# Substitutions in an antibody Fv against a halobacterial CHY-type protein

The target was a CHY-type domain-containing protein from Halobacteria: MQLVGEIPVYGLEVGPETRCEHYRGERDVVAFRFACCERYYPCFRCHAAVADHEAGGWPETRFDEPSVLCGACGTTLTAPTYLDSDSRCPACEAPFNPGCKDHLEYYLER

The starting antibody Fv was: VH: QVQLVQSGAEVKKPGASVKVSCKAFGYTSTDNYMHWVRQAPGQGLEWVGWIFIDDGLPRYAQKFQGRVTMTRDTSISTAYMELSRLRSDDTAVYYCARNGEDYYDQLFSWGQGTMVTVSS VL: DIQMTQSPSSVSASVGDRVTIACQASQYIYKFVNWYQQRPGKAPQLLIYAADKLHSGVPSRFSGSGSGTDFTLTINSLQPEDFATYYCQQYLYTPETFGGGTKLEIK

Predicted starting complex, target first:
């Protein structure tokens, strides 16, 4: 477990900017909140590795709640704000890995 | 279009070391792991370790800890695996393999393999 | 370390047959399994990733399924070029272990 500000982030080898064993690139600074446990994980593989249950993506009915964490600055975003961000943190300008948006079905229920 | 080209076959005596190179062509990013996998004659695939290309930090399978060193030189797009204190059961084809750029596409490309023969 | 138990170790089948190959993980790995084909004297080639996703350029007669600990590679309507050894691999934990392989003999 790694704290980013006051937010615990779970996974394998989680770094201070929410990089993990699976994704260690400069832009891999996003963590996602899972509806099944309401915990933040850097990636879907981290959830699969440390959780004792199947993943539940963040549902559209809860898109008004924060569910995406910028590991670079610790701000949280709603899913719509994250999707509109053009792969960049709206608070600190840190670039996000755009590849996560190619696999939103792991993180969001629409 | 993306390609991994490995150094040529090596014949070594027990107790020696070998260093295999793997040059990458057509890749646009260093945010990738280079994996090393070996295959003894007539046997299956065995993961040796990986190195993250950007930061050069490796992780090795426990079996190889203390005998293997993985490095890279990003200026020439080349990764290296060195195995020391060779013994006859290190005889194998050694492959490098690298992820594609897709977020979930693991071990997308493989090098052609490098045969390392350890014999007295 | 995660053990990947692959079965059968070999199978003989005819052109046109359907073949299934099984792989079992020693613990939960969701869908983080690759399948590879290795023709004699060649490097392995990726067929399936994420248990059930077909890699680009792989013929549609190949498919994968499974989740959790039990995974299957299926080859429909075998072709002569499918004579090879097939490996599963988990990629959730390091070391990223492989199954022992399944040799497919066309006969």
């Amino acid at each position: 477990m790694q704290l980013v500000g006051e937010i615990p982030v779970y996974g394998l080898e989680v770094g201070p900017e929410t990089r993990c064993e699976h994704y260690r690139g400069e832009r891999d600074v996003v963590a996602f909140r899972f509806a099944c446990c309401e915990r933040y994980y850097p990636c879907f593989r981290c959830h699969a590795a440390v959780a004792d249950h199947e993943a539940g993506g963040w549902p559209e009915t809860r898109f008004d709640e924060p569910s995406v964490l910028c590991g670079a600055c610790g701000t949280t975003l709603t899913a719509p704000t994250y999707l509109d961000s053009d792969s960049r943190c709206p608070a600190c300008e840190a670039p996000f890995n755009p590849g996560c948006k190619d696999h939103l079905e792991y993180y969001l229920e629409r | 279009q993306v390609q991994l080209v490995q150094s040529g076959a090596e014949v070594k005596k027990p107790g020696a070391s070998v260093k295999v190179s793997c040059k990458a062509f057509g890749y646009t990013s260093t945010d990738n792991y280079m994996h090393w996998v070996r295959q003894a004659p007539g046997q299956g695939l065995e993961w040796v370790g990986w190195i993250f290309i950007d930061d050069g930090l490796p992780r090795y399978a426990q079996k190889f800890q203390g005998r293997v060193t993985m490095t890279r030189d990003t200026s020439i797009s080349t990764a290296y695996m060195e195995l020391s204190r060779l013994r006859s059961d290190d005889t194998a084809v050694y492959y490098c393999a690298r992820n594609g750029e897709d977020y979930y596409d693991q071990l997308f490309s493989w090098g052609q393999g490098t045969m390392v023969t350890v014999s007295s | 370390d995660i053990q990947m138990t692959q079965s059968p170790s070999s199978v003989s089948a005819s052109v046109g047959d359907r073949v299934t190959i099984a792989c079992q993980a020693s613990q939960y790995i969701y869908k983080f399994v690759n399948w590879y084909q290795q023709r004699p004297g060649k490097a392995p080639q990726l067929l399936i990733y994420a248990a059930d996703k077909l890699h680009s350029g792989v013929p549609s007669r190949f498919s994968g399924s499974g989740s959790g600990t039990d995974f299957t590679l299926t080859i429909n309507s075998l072709q002569p070029e499918d004579f090879a050894t097939y490996y599963c691999q988990q990629y959730l934990y390091t070391p990223e272990t492989f199954g022992g392989g399944t040799k497919l003999e066309i006969k």

All structures and binding effects described here were computed, not measured.

## L:L92P

Proline replaced L:L92 in CDR-L3. (H: and L: mark the heavy and light chains, target residues have no prefix, and each chain is numbered sequentially.) The leucine lay against R45, A48 and A49, and its backbone hydrogen-bonded to H22.

Predicted binding was far weaker, and the starting design remained the incumbent. The mutant could not be placed reliably on the target. Proline may have distorted the loop while also removing the leucine's nonpolar reach.

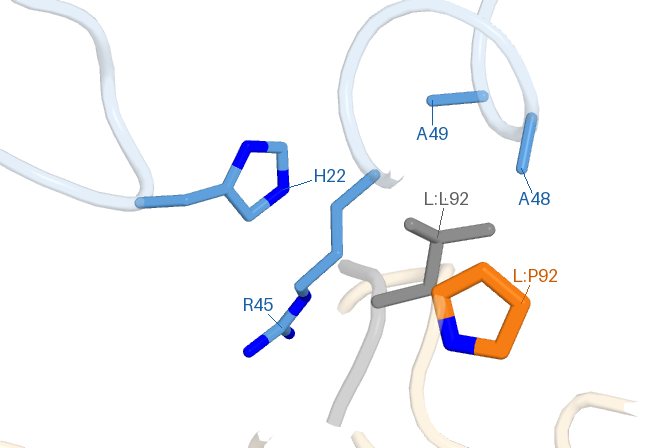
L:L92P beside H22, R45, A48 and A49, with the old side chain gray, the new one orange and target residues blue. Here and below, any dashes link polar atoms that lie close in one sampled model; the text counts only contacts that most of the models share.

## H:Y103Q and L:F32Y

This mutant altered two aromatic residues. H:Y103 in CDR-H3 touched Y23, G99 and C100, with a hydrogen bond from its backbone to Y23, while L:F32 in CDR-L1 rested on F44, R45 and A48.

The pair was predicted to be strongly deleterious and was dropped. No dependable binding geometry emerged. Losing a ring or accommodating an extra hydroxyl could each have been costly, but the effects could not be separated.

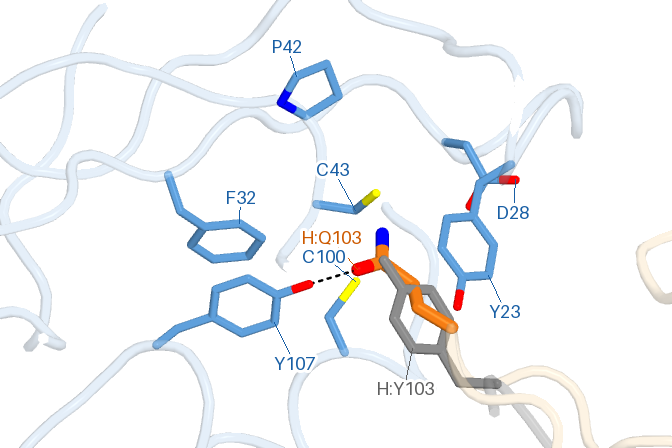
H:Y103Q among target residues including Y23, D28, C100 and Y107.

## H:D31E

In CDR-H1, H:D31, which contacted G25, was lengthened to glutamate.

Predicted affinity was essentially unchanged, so the aspartate stayed. Glutamate kept the G25 contact and hydrogen-bonded to the backbone of E26, but also sat near that residue's negative charge. Attraction and repulsion may have cancelled.

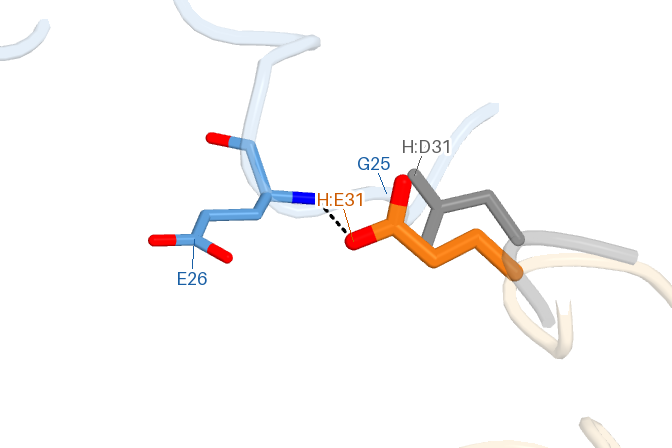
H:D31E with G25 and E26 of the target.

## L:F32Q

Glutamine replaced the L:F32 ring that lay on the helical residues F44, R45 and A48.

Predicted binding was stronger, and this mutant became the incumbent. The antibody shifted on the target, and L:Q32 met Y106. H:Y33 gained packing against H22 and a hydrogen bond to its backbone, while H:D31 bonded to the backbone of E26. In exchange, H:Y104 left H103 and Y106, and L:L92 lost its bond to H22. The benefit probably reflected the new seating as a whole more than any single glutamine contact.

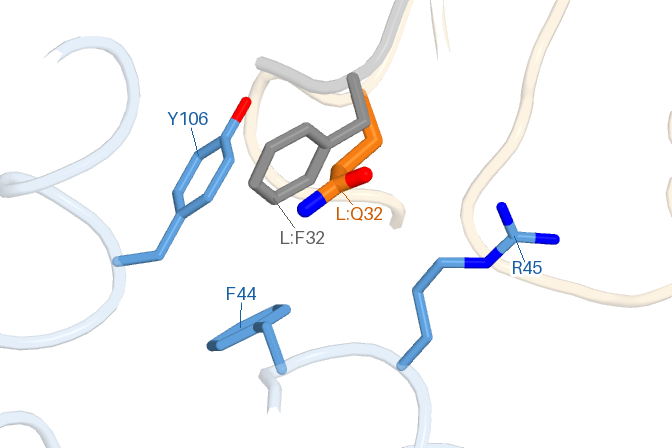
L:F32Q with F44, R45 and Y106, the old binder superimposed on the new pose.

## H:Y33D and L:K31I

Aspartate replaced H:Y33 in CDR-H1, which hydrogen-bonded to the backbones of E21 and H22 and leaned on H22 and R24. Isoleucine replaced L:K31 in CDR-L1, which touched E105 and Y106 and bonded to Y106 through its backbone.

Predicted affinity was much lower, and neither substitution was kept. The modelled complex was too uncertain to assign contacts. Both changes made the antibody more negative near target glutamates, and one removed a well-engaged ring, so either could have contributed.

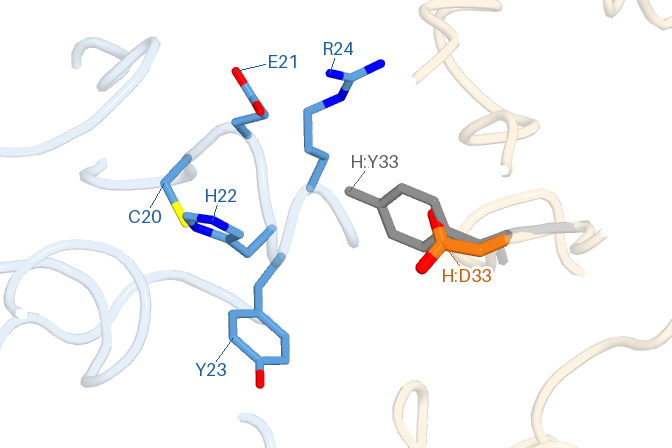
H:Y33D beside target residues C20 to R24, the mutant superimposed on the earlier pose.

## H:D102Y

In the shifted complex, H:D102 of CDR-H3 formed a salt bridge with R27, touched P98 and bonded through its backbone to N97. It was changed to tyrosine.

The substitution was predicted to be beneficial and was carried forward. The tyrosine lay against R27, N97 and P98. Aromatic faces pair well with arginine and proline, and this broader packing plausibly outweighed a salt bridge that had to compete with water.

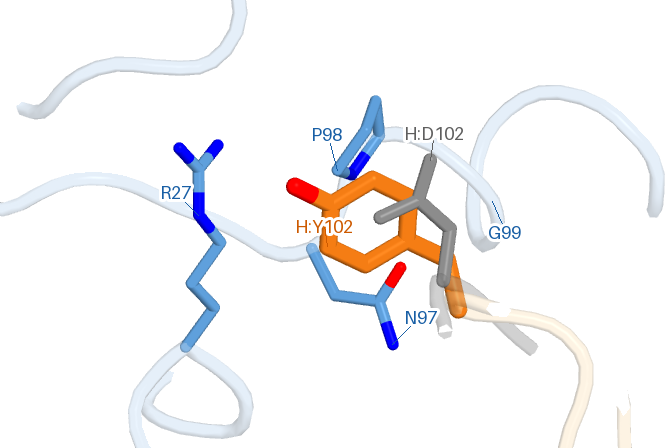
H:D102Y with R27, N97, P98 and G99.

## H:Y102R

The newly installed H:Y102, resting on R27, N97 and P98, was exchanged for arginine.

Predicted binding was much weaker, and tyrosine was retained. Arginine formed a salt bridge with the target's D102 but gave up the ring's packing. Hydrogen bonds from H:Y33 to the Y23 backbone and from L:T94 to R45 also disappeared. The site appeared to prefer a neutral ring to either charge, and R27 may have repelled the arginine.

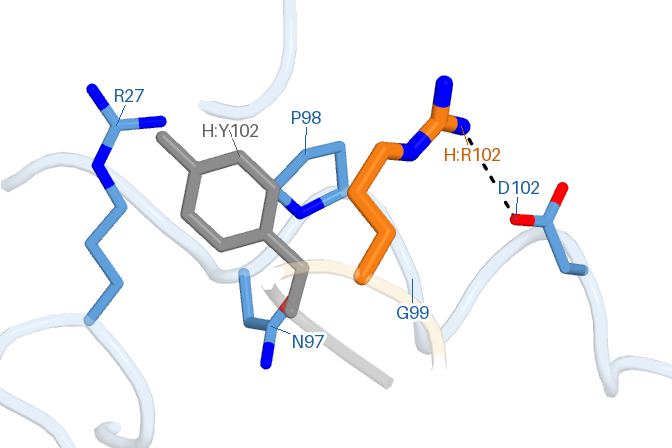
H:Y102R with target residues R27, N97, P98, G99 and D102.

## L:L92F

L:L92, by now in contact with F44, R45 and A48, was enlarged to phenylalanine.

The change was predicted to be highly deleterious, and the incumbent stood. The ring reached F44 and A48 but not R45. Heavy-chain contacts also rearranged: H:Y102 gained a hydrogen bond to R27, while H:Y103 lost one to the target's D102 and H:W50 left H22. Together with the proline mutant, this suggested that leucine's shape mattered beyond its hydrophobicity.

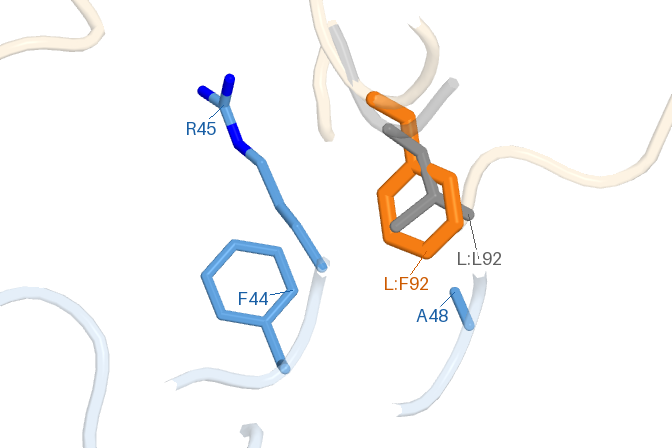
L:L92F with F44, R45 and A48.

## H:D31N and H:Y104S

Asparagine replaced H:D31, which touched G25 and bonded to the E26 backbone close to that residue's like charge. Serine replaced H:Y104 in CDR-H3, which lay against Y23, G25 and D28 and hydrogen-bonded to D28.

The double mutant had far lower predicted affinity and was set aside. H:N31 kept only the G25 contact, and H:S104 touched H103 instead of the tyrosine's partners. Loss of the ring was a plausible cause, although the asparagine's share was unknown.

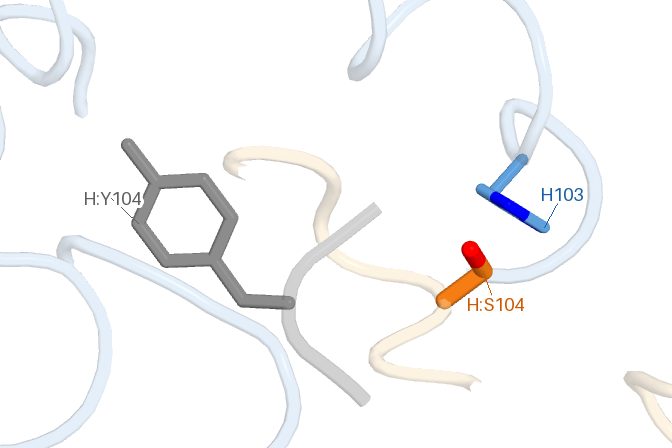
H:Y104S with the target's H103, the old binder superimposed on the new pose.

## H:Y104L

H:Y104 alone was then changed to leucine, at the same site against Y23, G25 and D28.

Predicted binding was again far weaker, so the tyrosine stayed. Leucine touched only Y23, and neighbouring H:Y103 lost its G99 contact and its hydrogen bond to the target's D102. The position seemed to need tyrosine's combination of a long, flat side chain and a hydroxyl for D28, which neither leucine nor serine supplied.

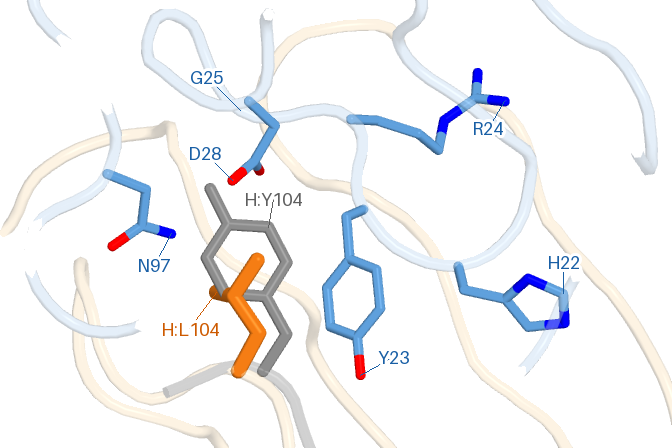
H:Y104L among target residues including Y23, G25 and D28.

## L:Y30V and L:A50I

Valine replaced L:Y30 in CDR-L1, which contacted F44 and E54 and hydrogen-bonded to the A55 backbone. Isoleucine replaced L:A50 in CDR-L2, which only grazed H103 and Y106.

Predicted affinity was lower, and the incumbent was unchanged. L:V30 met Y106 instead of the tyrosine's partners, while L:I50 lay against the target's D102 and H103. The new packing apparently failed to repay what was lost, though neither substitution was tested alone.

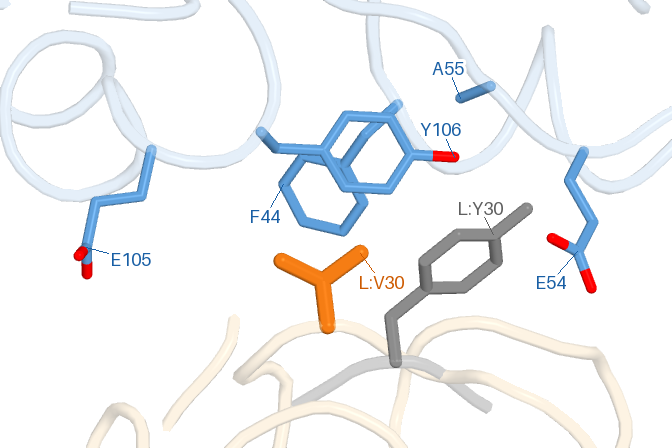
L:Y30V with F44, E54, A55, E105 and Y106.

## H:P58T and H:N99T

Threonine replaced both H:P58 in CDR-H2 and H:N99 in CDR-H3. Neither original residue made lasting contact with the target.

Predicted binding was far stronger, and both substitutions entered the incumbent. The threonines made no persistent contact either. Elsewhere, H:R59 gained a salt bridge with E13 and the L:L92 backbone bonded to R45, while H:W50 left H22. An indirect effect on loop shape was plausible, but the contacts did not clearly explain so large a gain or show which threonine mattered.

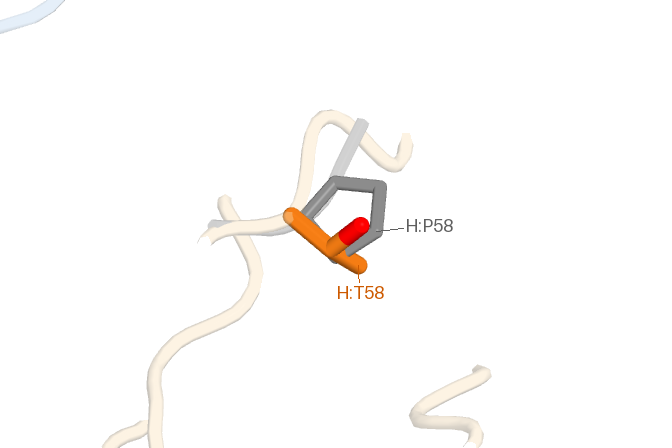
H:P58T, with no target residue near enough to be drawn.

## H:Y33D

Aspartate was introduced on its own at H:Y33, which still bonded to the E21 and H22 backbones and rested on H22 and R24.

The substitution was predicted to be deleterious and was not kept. Aspartate made no consistent contact with the target. It was probably too short, and its carboxylate could not donate a hydrogen bond as the tyrosine hydroxyl could.

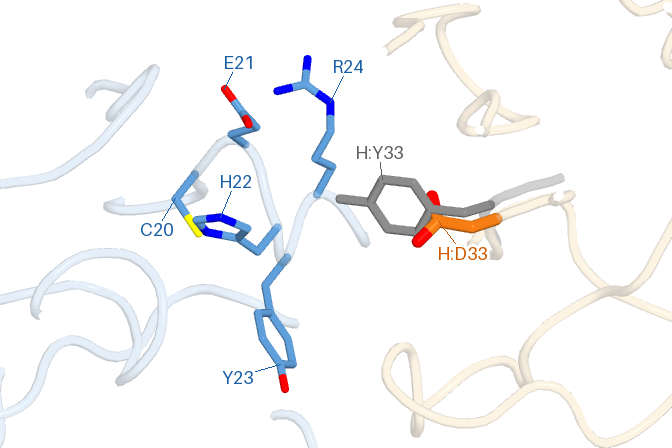
H:Y33D with C20, E21, H22, Y23 and R24.

## L:Y91W

L:Y91 in CDR-L3, whose backbone hydrogen-bonded to R45, became tryptophan.

The effect was predicted to be neutral, and tyrosine remained. The backbone bond survived, as might be expected of a contact that did not use the side chain. H:D105 traded its bond to Y23 and its salt bridge with R45 for a hydrogen bond to H103, with no evident net cost.

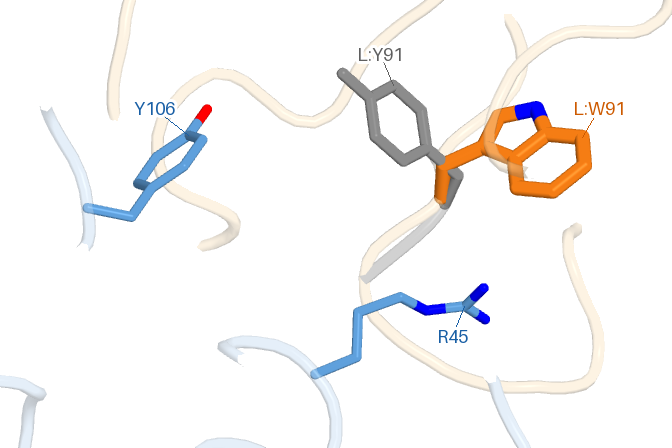
L:Y91W with R45 and Y106.

## H:Y103F

This mutant removed the hydroxyl from H:Y103, which lay against the target's G99 and D102 and hydrogen-bonded to the latter.

Predicted affinity stayed about the same, leaving the incumbent in place. Phenylalanine preserved the packing without the hydrogen bond. The hydroxyl therefore seemed to add little, perhaps because water served the target's aspartate equally well.

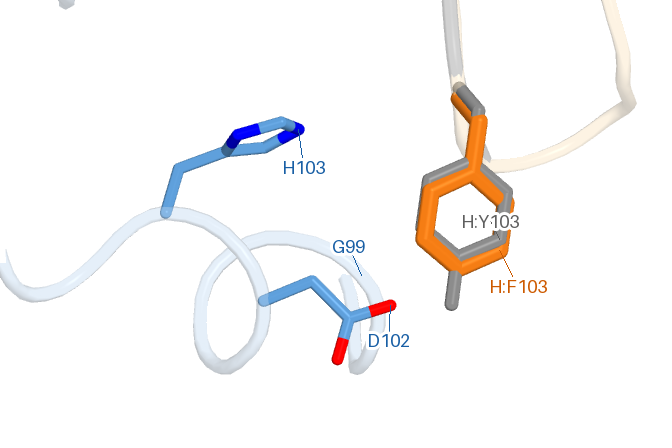
H:Y103F with target residues G99, D102 and H103.

## H:Y33L

Leucine took the place of H:Y33, the partner of E21, H22 and R24.

Weaker binding was predicted, and the tyrosine was kept. Like aspartate, leucine failed to engage the target durably. Neither negative charge nor aliphatic bulk could stand in for tyrosine, suggesting that this target loop called for a ring long enough to carry a hydroxyl to its backbone.

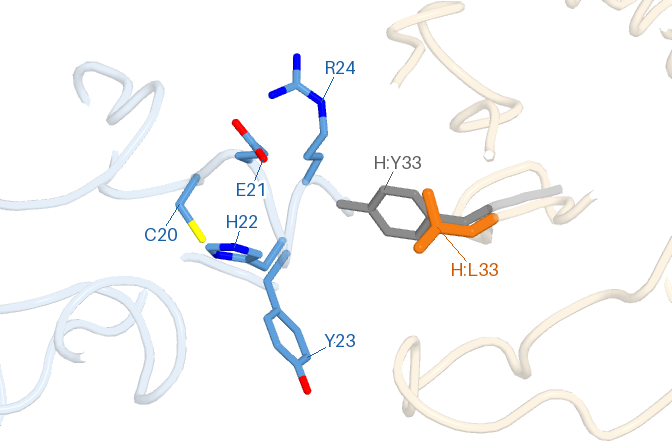
H:Y33L beside target residues C20 to R24.

## L:Y91S

L:Y91, linked to R45 through its backbone, was reduced to serine.

Predicted binding was comparable, and the substitution was not adopted. The bond to R45 persisted, while H:D105 switched its hydrogen bond from Y23 to H103 and L:Y30 exchanged F44 and E54 for Y106. With both serine and tryptophan tolerated, position L:91 appeared to act mainly through its backbone.

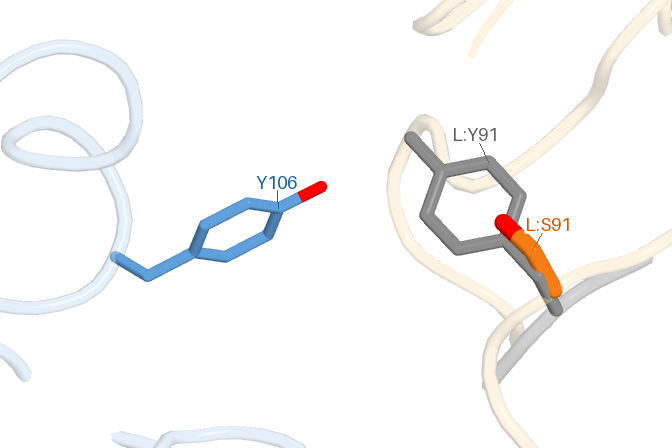
L:Y91S with the target's Y106.

## The resulting design

The best design overall carried L:F32Q, H:D102Y, H:P58T and H:N99T. Its predicted affinity was far higher than that of the starting Fv, and its interface was modelled with confidence.

Its sequence was: VH: QVQLVQSGAEVKKPGASVKVSCKAFGYTSTDNYMHWVRQAPGQGLEWVGWIFIDDGLTRYAQKFQGRVTMTRDTSISTAYMELSRLRSDDTAVYYCARTGEYYYDQLFSWGQGTMVTVSS VL: DIQMTQSPSSVSASVGDRVTIACQASQYIYKQVNWYQQRPGKAPQLLIYAADKLHSGVPSRFSGSGSGTDFTLTINSLQPEDFATYYCQQYLYTPETFGGGTKLEIK

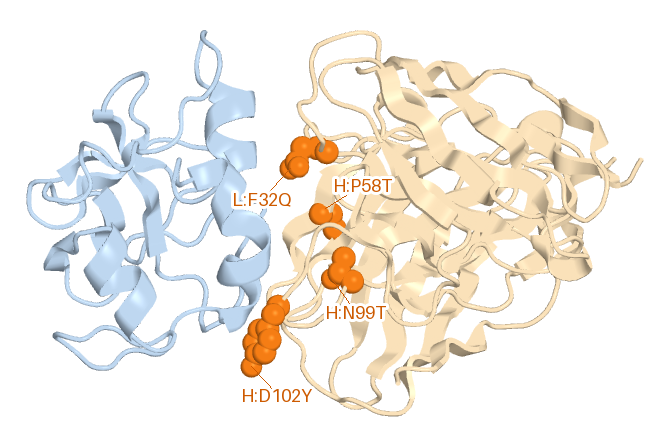
The whole complex, with the target pale blue, the binder pale orange and side chains that differ from the start as orange spheres.

## What the predictions favored

The predictions favored heavy-chain aromatics along the target's E21 to D28 loop and its N97 to D102 segment. Tyrosine was preferred at H:33, for the E21 and H22 backbones, and at H:104, for Y23 and D28. It also surpassed both charged residues tried at H:102, against R27, N97 and P98, whereas phenylalanine sufficed at H:103. Salt bridges from H:D55 to R24 and from H:R59 to E13 and E21 accompanied these rings but were not tested directly. Threonines at H:58 and H:99 were favored as a pair, apparently acting indirectly.

On the light chain, the predictions favored leucine at L:92 against F44, R45 and A48, and glutamine over phenylalanine at L:32, where it hydrogen-bonded to Y106. Tyrosine at L:30 and alanine at L:50 were supported only jointly. CDR-L3 surrounded R45 with hydrogen bonds and a salt bridge from L:E96. L:91 tolerated both large and small side chains, much as H:31 accepted either acid.

The changes to avoid, by these predictions, were proline or phenylalanine at L:92, a charge at H:102, and smaller nonaromatic side chains at H:33 or H:104.